# A nanobody interface on a Ferrimonas STAS domain

A tryptophan on a β-strand was the most distinctive residue of this site on the STAS domain-containing protein from Ferrimonas. The starting nanobody met both its ring and its backbone. All structures and effects on binding described here were computed, not measured.

Target sequence, possibly one domain of the protein: MSLQVSLQGSSLKLVGQLTVAEVEQHWPVPEHWFGGKAQQLDLALVDNVDSAGLAWLLELESRQQAAQGEFEWLHCSPKLTQLMTLYDLSLKQQRLVAKTTS

Starting nanobody: EVQLVESGGGLVQPGGSLRLSCAASGRSLSAFTMAWFRQAPGQEREFVAGILGRSGRTLYADSVRGRFTNSRDNSKNTLYLQMNSLRAEDTAVYYCAAAVLIIYVNDEYIFYLQYWGQGTLVTVSS

Computed backbone of the complex, before any changes:
Amino acid sequence: MSLQVSLQGSSLKLVGQLTVAEVEQHWPVPEHWFGGKAQQLDLALVDNVDSAGLAWLLELESRQQAAQGEFEWLHCSPKLTQLMTLYDLSLKQQRLVAKTTS
Amino acid sequence: EVQLVESGGGLVQPGGSLRLSCAASGRSLSAFTMAWFRQAPGQEREFVAGILGRSGRTLYADSVRGRFTNSRDNSKNTLYLQMNSLRAEDTAVYYCAAAVLIIYVNDEYIFYLQYWGQGTLVTVSS
Repeated sequence: MSLQVSLQGSSLKLVGQLTVAEVEQHWPVPEHWFGGKAQQLDLALVDNVDSAGLAWLLELESRQQAAQGEFEWLHCSPKLTQLMTLYDLSLKQQRLVAKTTS
Repeated sequence: EVQLVESGGGLVQPGGSLRLSCAASGRSLSAFTMAWFRQAPGQEREFVAGILGRSGRTLYADSVRGRFTNSRDNSKNTLYLQMNSLRAEDTAVYYCAAAVLIIYVNDEYIFYLQYWGQGTLVTVSS
């Protein structure tokens, strides 16, 4: 029910709910999540998300990029994907899919 | 303000080569994932090649893998696309773009792109 965050290897794993009440308990975000081994945000065990949760995730991404990295976001839920569509429209970003064999 | 400017397009015969450049200004983009997309008349914009952020790992669409090479010179804040063995179906306007977010799901990348160049025309014709 609460939000738990752990750094395992290169993955910052999130478990629980990304809603206003839970993300407030994780503010400010710890500095050690950024700039080191972390390369992924693993969202497979996130049960729910609201717009405050998305804003919090975007803050994590901003902090990682300030530390000269980026996150790959893994296992986004359908609800998170819908919220990100509103983010696209708000910031006039374009969403494009790359089918690739890397 | 971030600006992306492509150059190097032109007319080339099948089997020929071109090198495209994308110069970024206003801000260093060495931490951003950069990508090339192309659009032929009457068709949707499609992914060509990408370089992931700090890691520099390169990605290619199946249609160009082995023929195109994507690279980045961080000291010049410039992205390059070396295109070899060009074919008629490579004819398109080529766009450089910078992603602000990348998502990897089911062996696909989803790019959230905020900064785009104006495009440079590549015509492959005999």

Numbering is sequential along each chain, not by an antibody scheme. The nanobody's CDR3 paired with the target backbone at that tryptophan, Trp73, and again along Gln94 to Ala98, while CDR1 and CDR2 met the target's Gln68 to Glu70 loop. Each trial changed the baseline, the best design up to that point, and only improvements were carried forward.

## The paired strands and their surroundings

The first trial, I102V in CDR3, gave a predicted loss. The binder's Ile102 had rested against target Glu70 and Glu72 and exchanged backbone hydrogen bonding with Trp73. Valine is only one carbon smaller, yet the variant could not be placed reliably, leaving the cause unclear.

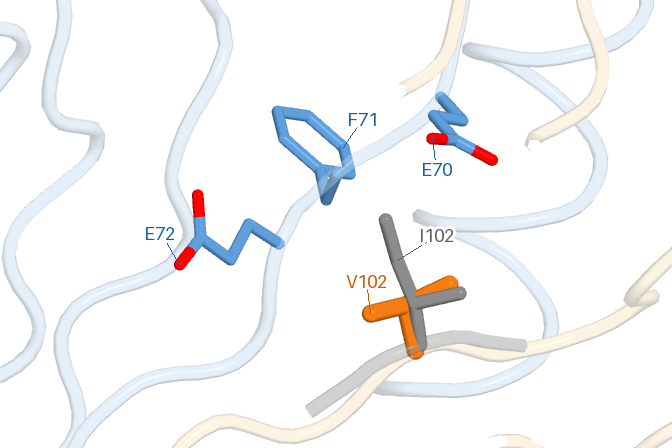
I102V beside target Glu70, Phe71 and Glu72, with the old side chain gray, the new one orange and target residues blue. Only one of the repeated predictions is pictured each time, with dashes for its possible hydrogen bonds; the text counts only contacts that most of the models share.

G53N/L113I was expected to be a much weaker binder. In CDR2, the backbone of Gly53 had bonded to target Glu70; in CDR3, Leu113 had paired with target Gln94 and leaned on Leu96. No dependable complex emerged, and the two changes could not be separated.

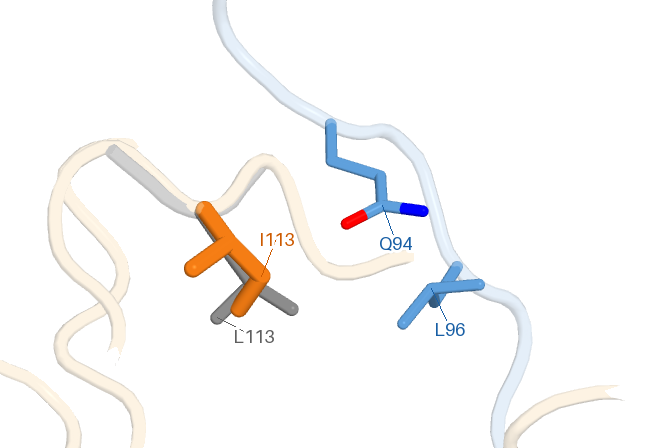
L113I, laid onto the earlier design's pose, with target Gln94 and Leu96.

Y104H left the nanobody far less likely to bind, by the model. The CDR3 tyrosine had paired with the backbone of target Trp73 and lain against Leu74. Histidine offers a smaller, more polar ring, and its position on the target was uncertain.

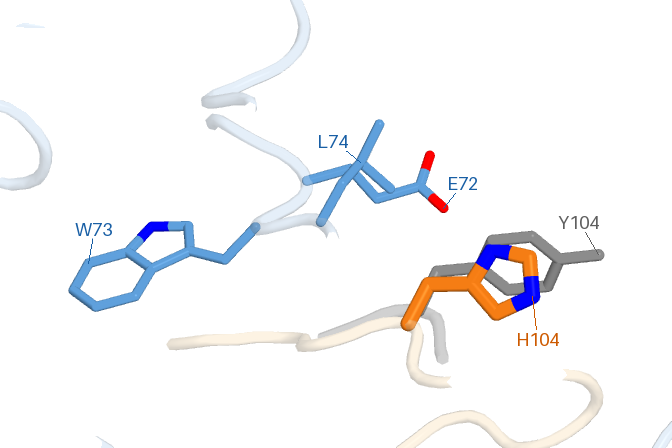
Y104H near target Glu72, Trp73 and Leu74.

D107L brought a large predicted loss. The binder's Asp107, in CDR3, had only grazed target Thr100, so contacts did not explain why no convincing complex formed. The aspartate may have helped shape the loop.

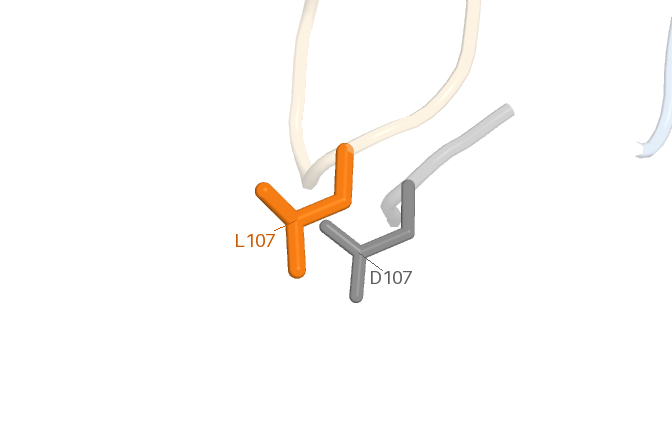
D107L, laid onto the earlier design's pose, with no target residue close enough to draw.

With Y104L, the design was expected to be a far weaker binder, again without a trustworthy placement. Leucine is hydrophobic but has no ring, which suggested that hydrophobicity alone could not replace tyrosine beside target Leu74.

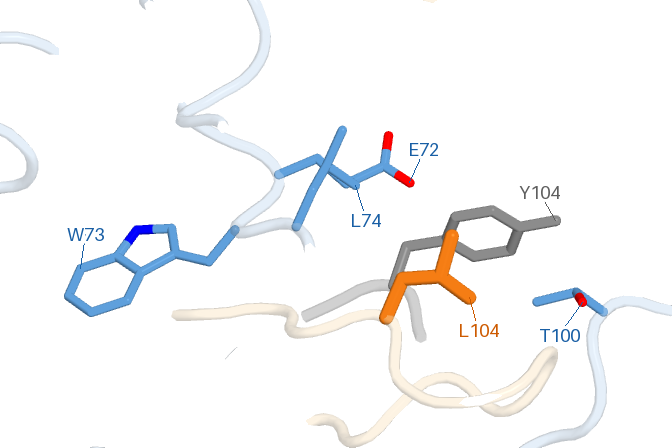
Y104L with target Glu72, Trp73, Leu74 and Thr100.

F111Y produced a steep predicted loss. Phe111 of CDR3 had paired with target Leu96 and covered Ala98. The added hydroxyl may have suited this nonpolar patch poorly, although the modelled complex was too uncertain to show it.

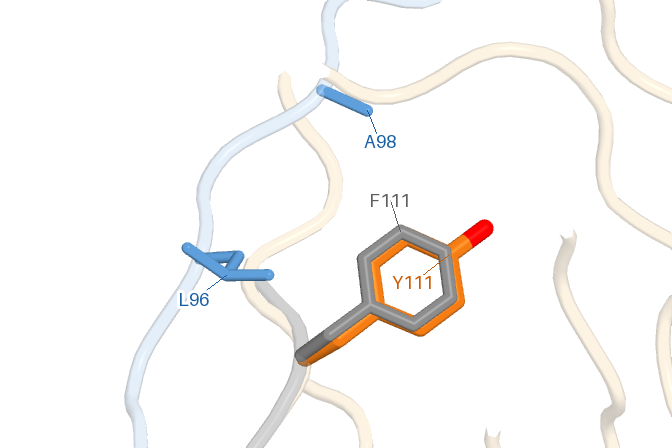
F111Y beside target Leu96 and Ala98.

## The helical face and the Trp73 strand

L101R was expected to be a stronger binder and became the baseline. Leu101 of CDR3 had sat against target Glu61, Trp73 and Met84. Arginine kept the contacts with Glu61 and Trp73, lost that with Met84, and added a salt bridge to Glu61 and a hydrogen bond to Gln93. Its long chain apparently preserved the packing while bringing a positive charge to the acid. Elsewhere, the binder's Phe32 reached target Gln68, and its Tyr112 left Met84.

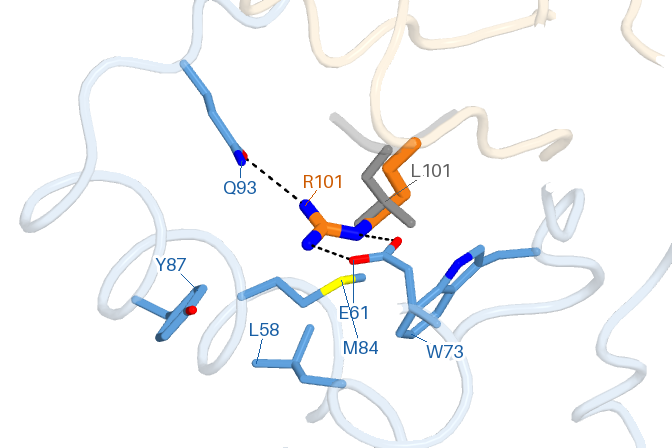
L101R among target Leu58, Glu61, Trp73, Met84, Tyr87 and Gln93.

Y104D made binding less likely, by the model. Aspartate kept the backbone pairing with target Trp73 and touched Leu74, but put a negative charge near Glu72, while the binder's Phe32 lost Gln68. Repulsion probably contributed, though the losses with histidine and leucine pointed to a broader preference for tyrosine.

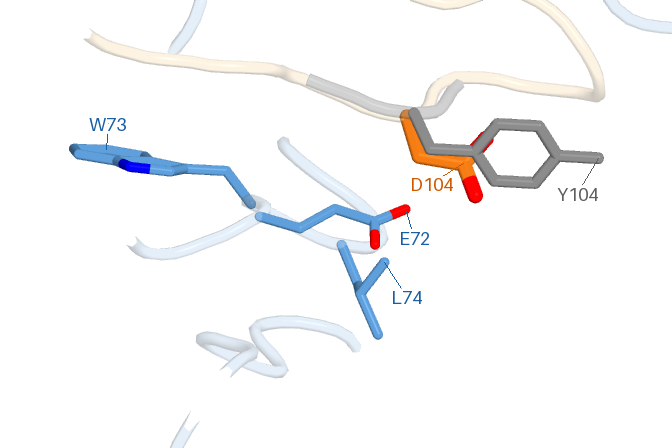
Y104D near target Glu72, Trp73 and Leu74.

For R101V the predicted loss was large, and no reliable complex was obtained. Short, uncharged valine could not supply the salt bridge to target Glu61, and probably lacked the reach across Trp73 that both leucine and arginine had.

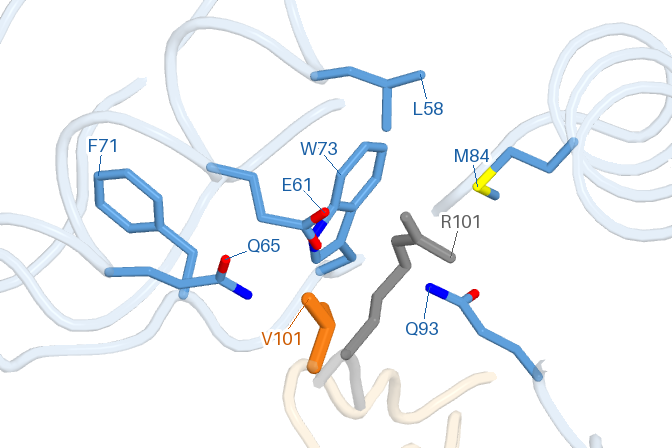
R101V, laid onto the earlier design's pose, with target Glu61, Trp73, Met84 and Gln93 among its neighbours.

## The Gln68 loop and the adjoining helices

A31S in CDR1 left predicted binding about the same and was not kept. Alanine had skimmed target Gln68 to Glu70, whereas serine settled against Gln68. The binder's Arg45 gained a hydrogen bond to target Gln94, but its Phe32 lost Gln68, perhaps an even exchange.

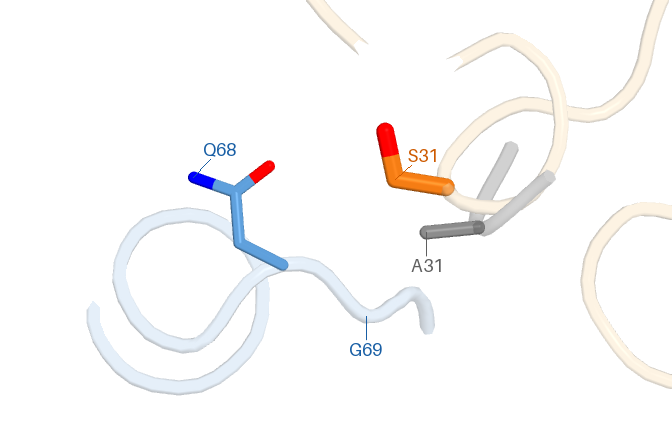
A31S beside target Gln68 and Gly69.

R101N was far less likely to bind, by the model, and had no credible placement. Asparagine can form hydrogen bonds but is short and neutral, so polarity alone seemed no substitute for arginine's reach and charge near target Glu61.

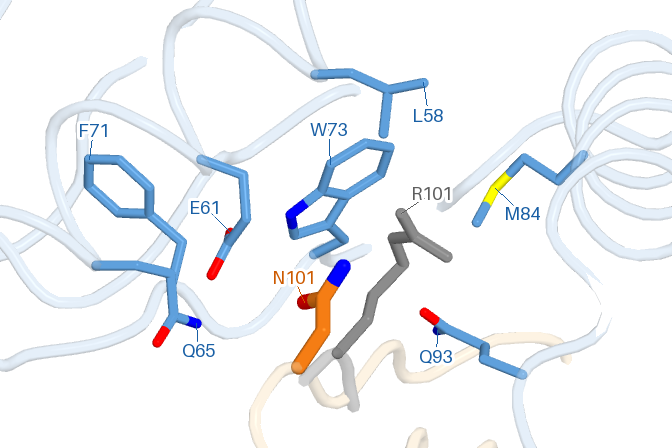
R101N with nearby target residues including Glu61, Gln65, Trp73 and Gln93.

F32T/I102V yielded a predicted gain and became the baseline. In CDR1, Phe32 had lain against target Gln68 and Gly69, while threonine only brushed Glu70. Val102 kept the backbone pairing with target Trp73 but gave up isoleucine's contact with Glu72. The binder's Ala31 now met target Gly69, and its Arg101 reached Met84. Neither change could be credited alone, since F32T was never tried separately and I102V had been a predicted loss in a different background.

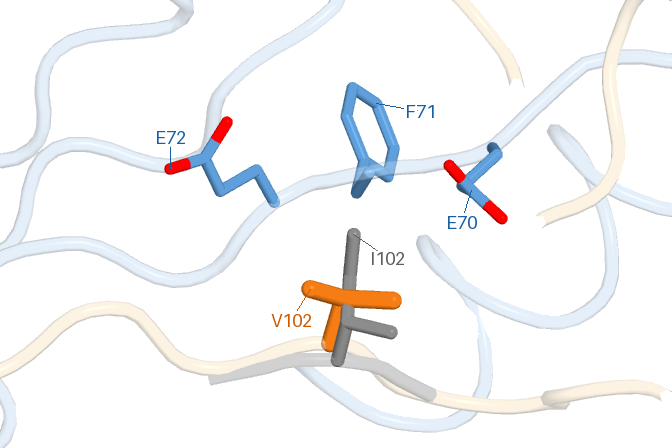
I102V beside target Glu70, Phe71 and Glu72.

A31S, tried on this baseline, was expected to be a weaker binder. Alanine had touched target Gly69; serine did too, and also contacted Gln68 and bonded to its backbone. The added contacts did not explain the loss, but the same change had evidently behaved differently in two backgrounds.

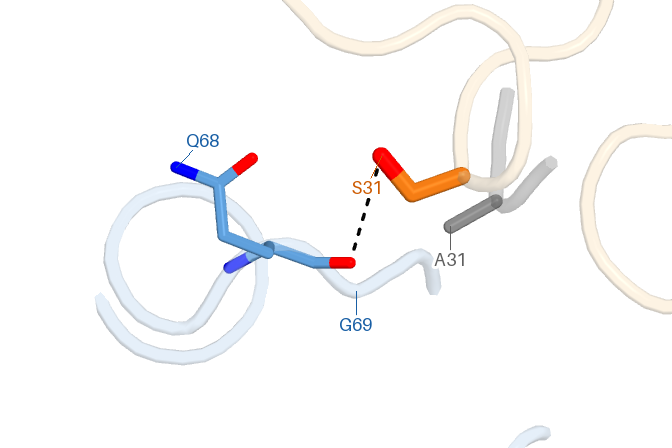
A31S with target Gln68 and Gly69.

## The Leu96 strand and the Gln39 loop

F111L made the nanobody more likely to bind, by the model, and was carried forward. Phenylalanine had paired with target Leu96 and covered Ala98, whereas leucine made only glancing contact with Leu96 to Ala98. Contacts did not account for the gain. Given the tyrosine result, a smaller nonpolar side chain may simply have been easier to accommodate.

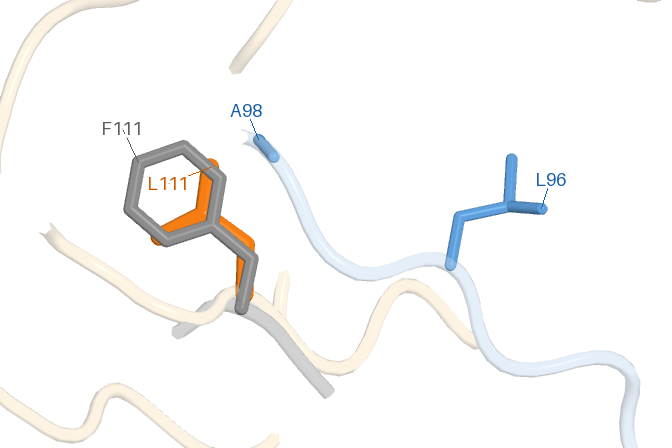
F111L near target Leu96 and Ala98.

L113Q resulted in a predicted loss. Leucine by then lay only loosely near target Gln94 and Leu96. Glutamine restored backbone pairing with Gln94, and hydrogen bonds returned elsewhere, including that of binder Tyr109 to target Ala98, although binder Ser28 lost its bond to Gln68. A polar side chain may have been a poor neighbour for Leu96.

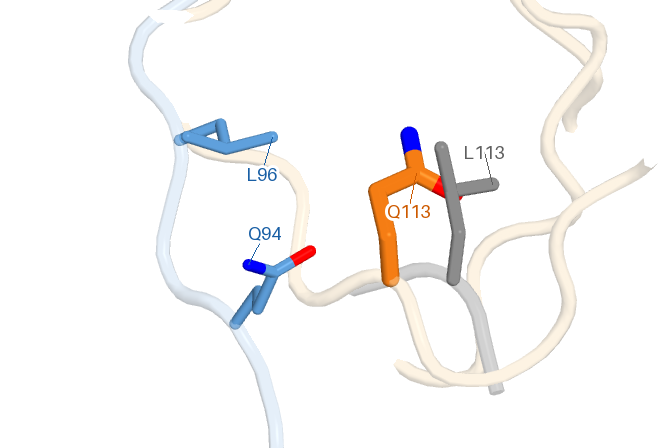
L113Q beside target Gln94 and Leu96.

R54S in CDR2 made no appreciable predicted difference and was set aside. Arginine and serine both rested against target Gln39, suggesting that the charge mattered little. The binder's Glu108 gained contact with target Lys99, while its Ser28 lost the bond to Gln68.

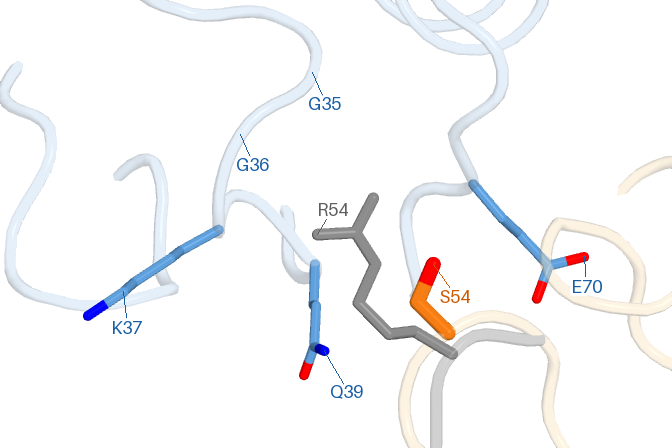
R54S near target Gly35, Gly36, Lys37, Gln39 and Glu70.

L113F was expected to be a stronger binder and became the baseline. In place of leucine's loose contact, phenylalanine paired with the backbone of target Leu96. The binder's Val102 also gained contact with target Glu70, and its Glu108 with Lys99. Phenylalanine is well suited to β-strands and may have steadied the pairing.

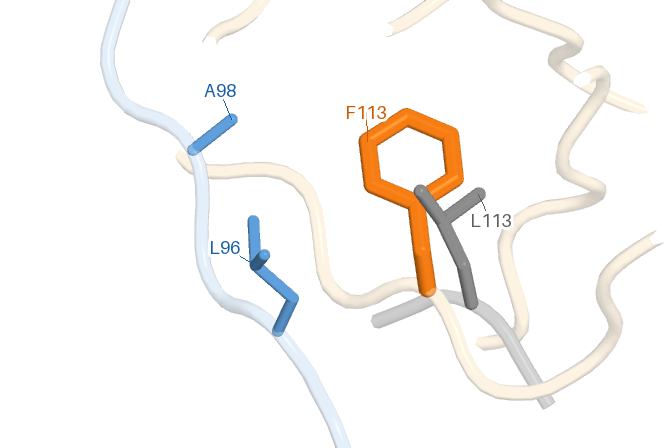
L113F with target Leu96 and Ala98.

R54L/L111G led to a large predicted loss. Arg54 had touched and hydrogen-bonded to target Gln39, whereas leucine held no lasting contact. Leu111 had paired with target Ala98, but glycine paired with Leu96, and the binder's Tyr112 gained a bond to target Arg95. Flexible glycine may have let the strand slip, though neither change was isolated.

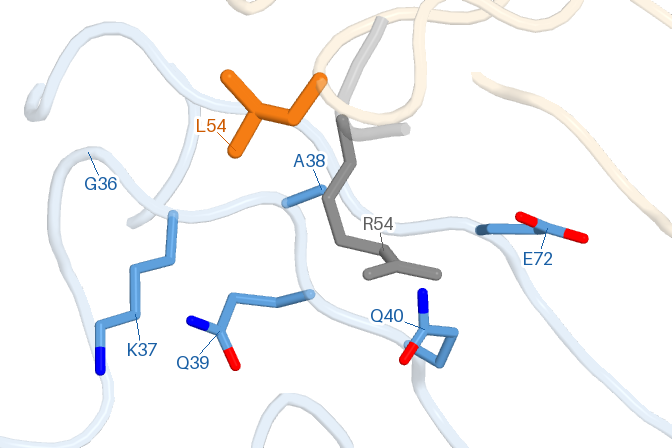
R54L near target Gly36, Lys37, Ala38, Gln39, Gln40 and Glu72.

## The resulting interface

The best design overall carried F32T/L101R/I102V/F111L/L113F. It was expected to be a far stronger binder than the start, and its interface was modelled with confidence.

Final nanobody: EVQLVESGGGLVQPGGSLRLSCAASGRSLSATTMAWFRQAPGQEREFVAGILGRSGRTLYADSVRGRFTNSRDNSKNTLYLQMNSLRAEDTAVYYCAAAVRVIYVNDEYILYFQYWGQGTLVTVSS

Its CDR3 pairing had shifted by two residues from the start, so that binder Tyr109, Leu111 and Phe113 faced target Thr100, Ala98 and Leu96, respectively.

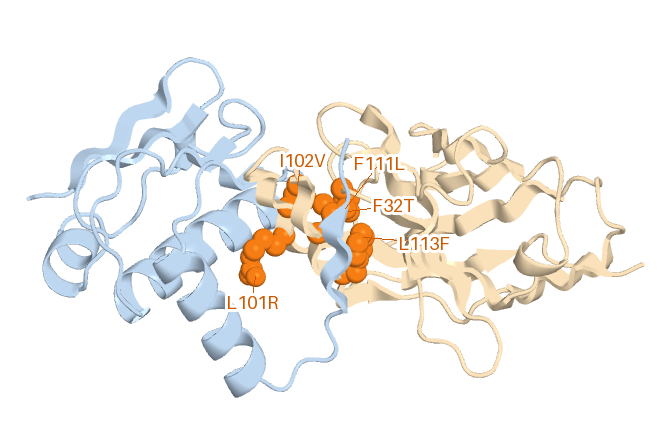
The final complex, with the target pale blue, the binder pale orange and side chains that differ from the start as orange spheres.

## What the target wants from a binder

The predictions favored a CDR3 that paired with two target strands. Around target Trp73, they favored a long, positive side chain at binder position 101 to reach Glu61, a β-branched nonpolar residue at 102, and tyrosine at 104. Ile103, never varied, lay against target Trp73, Cys76 and Met84. Along the Leu96 strand, they favored leucine at binder position 111 and phenylalanine at 113, with framework Phe37, Phe47 and Trp116 covering target Leu96 and Ala98.

They disfavored short side chains at binder position 101, histidine, leucine or an acid at 104, leucine in place of Asp107, tyrosine at 111 and glutamine at 113. Glycine at 111 remained suspect. Position 54 tolerated serine, while 31 was best left as alanine, since an extra hydrogen bond there brought no predicted gain.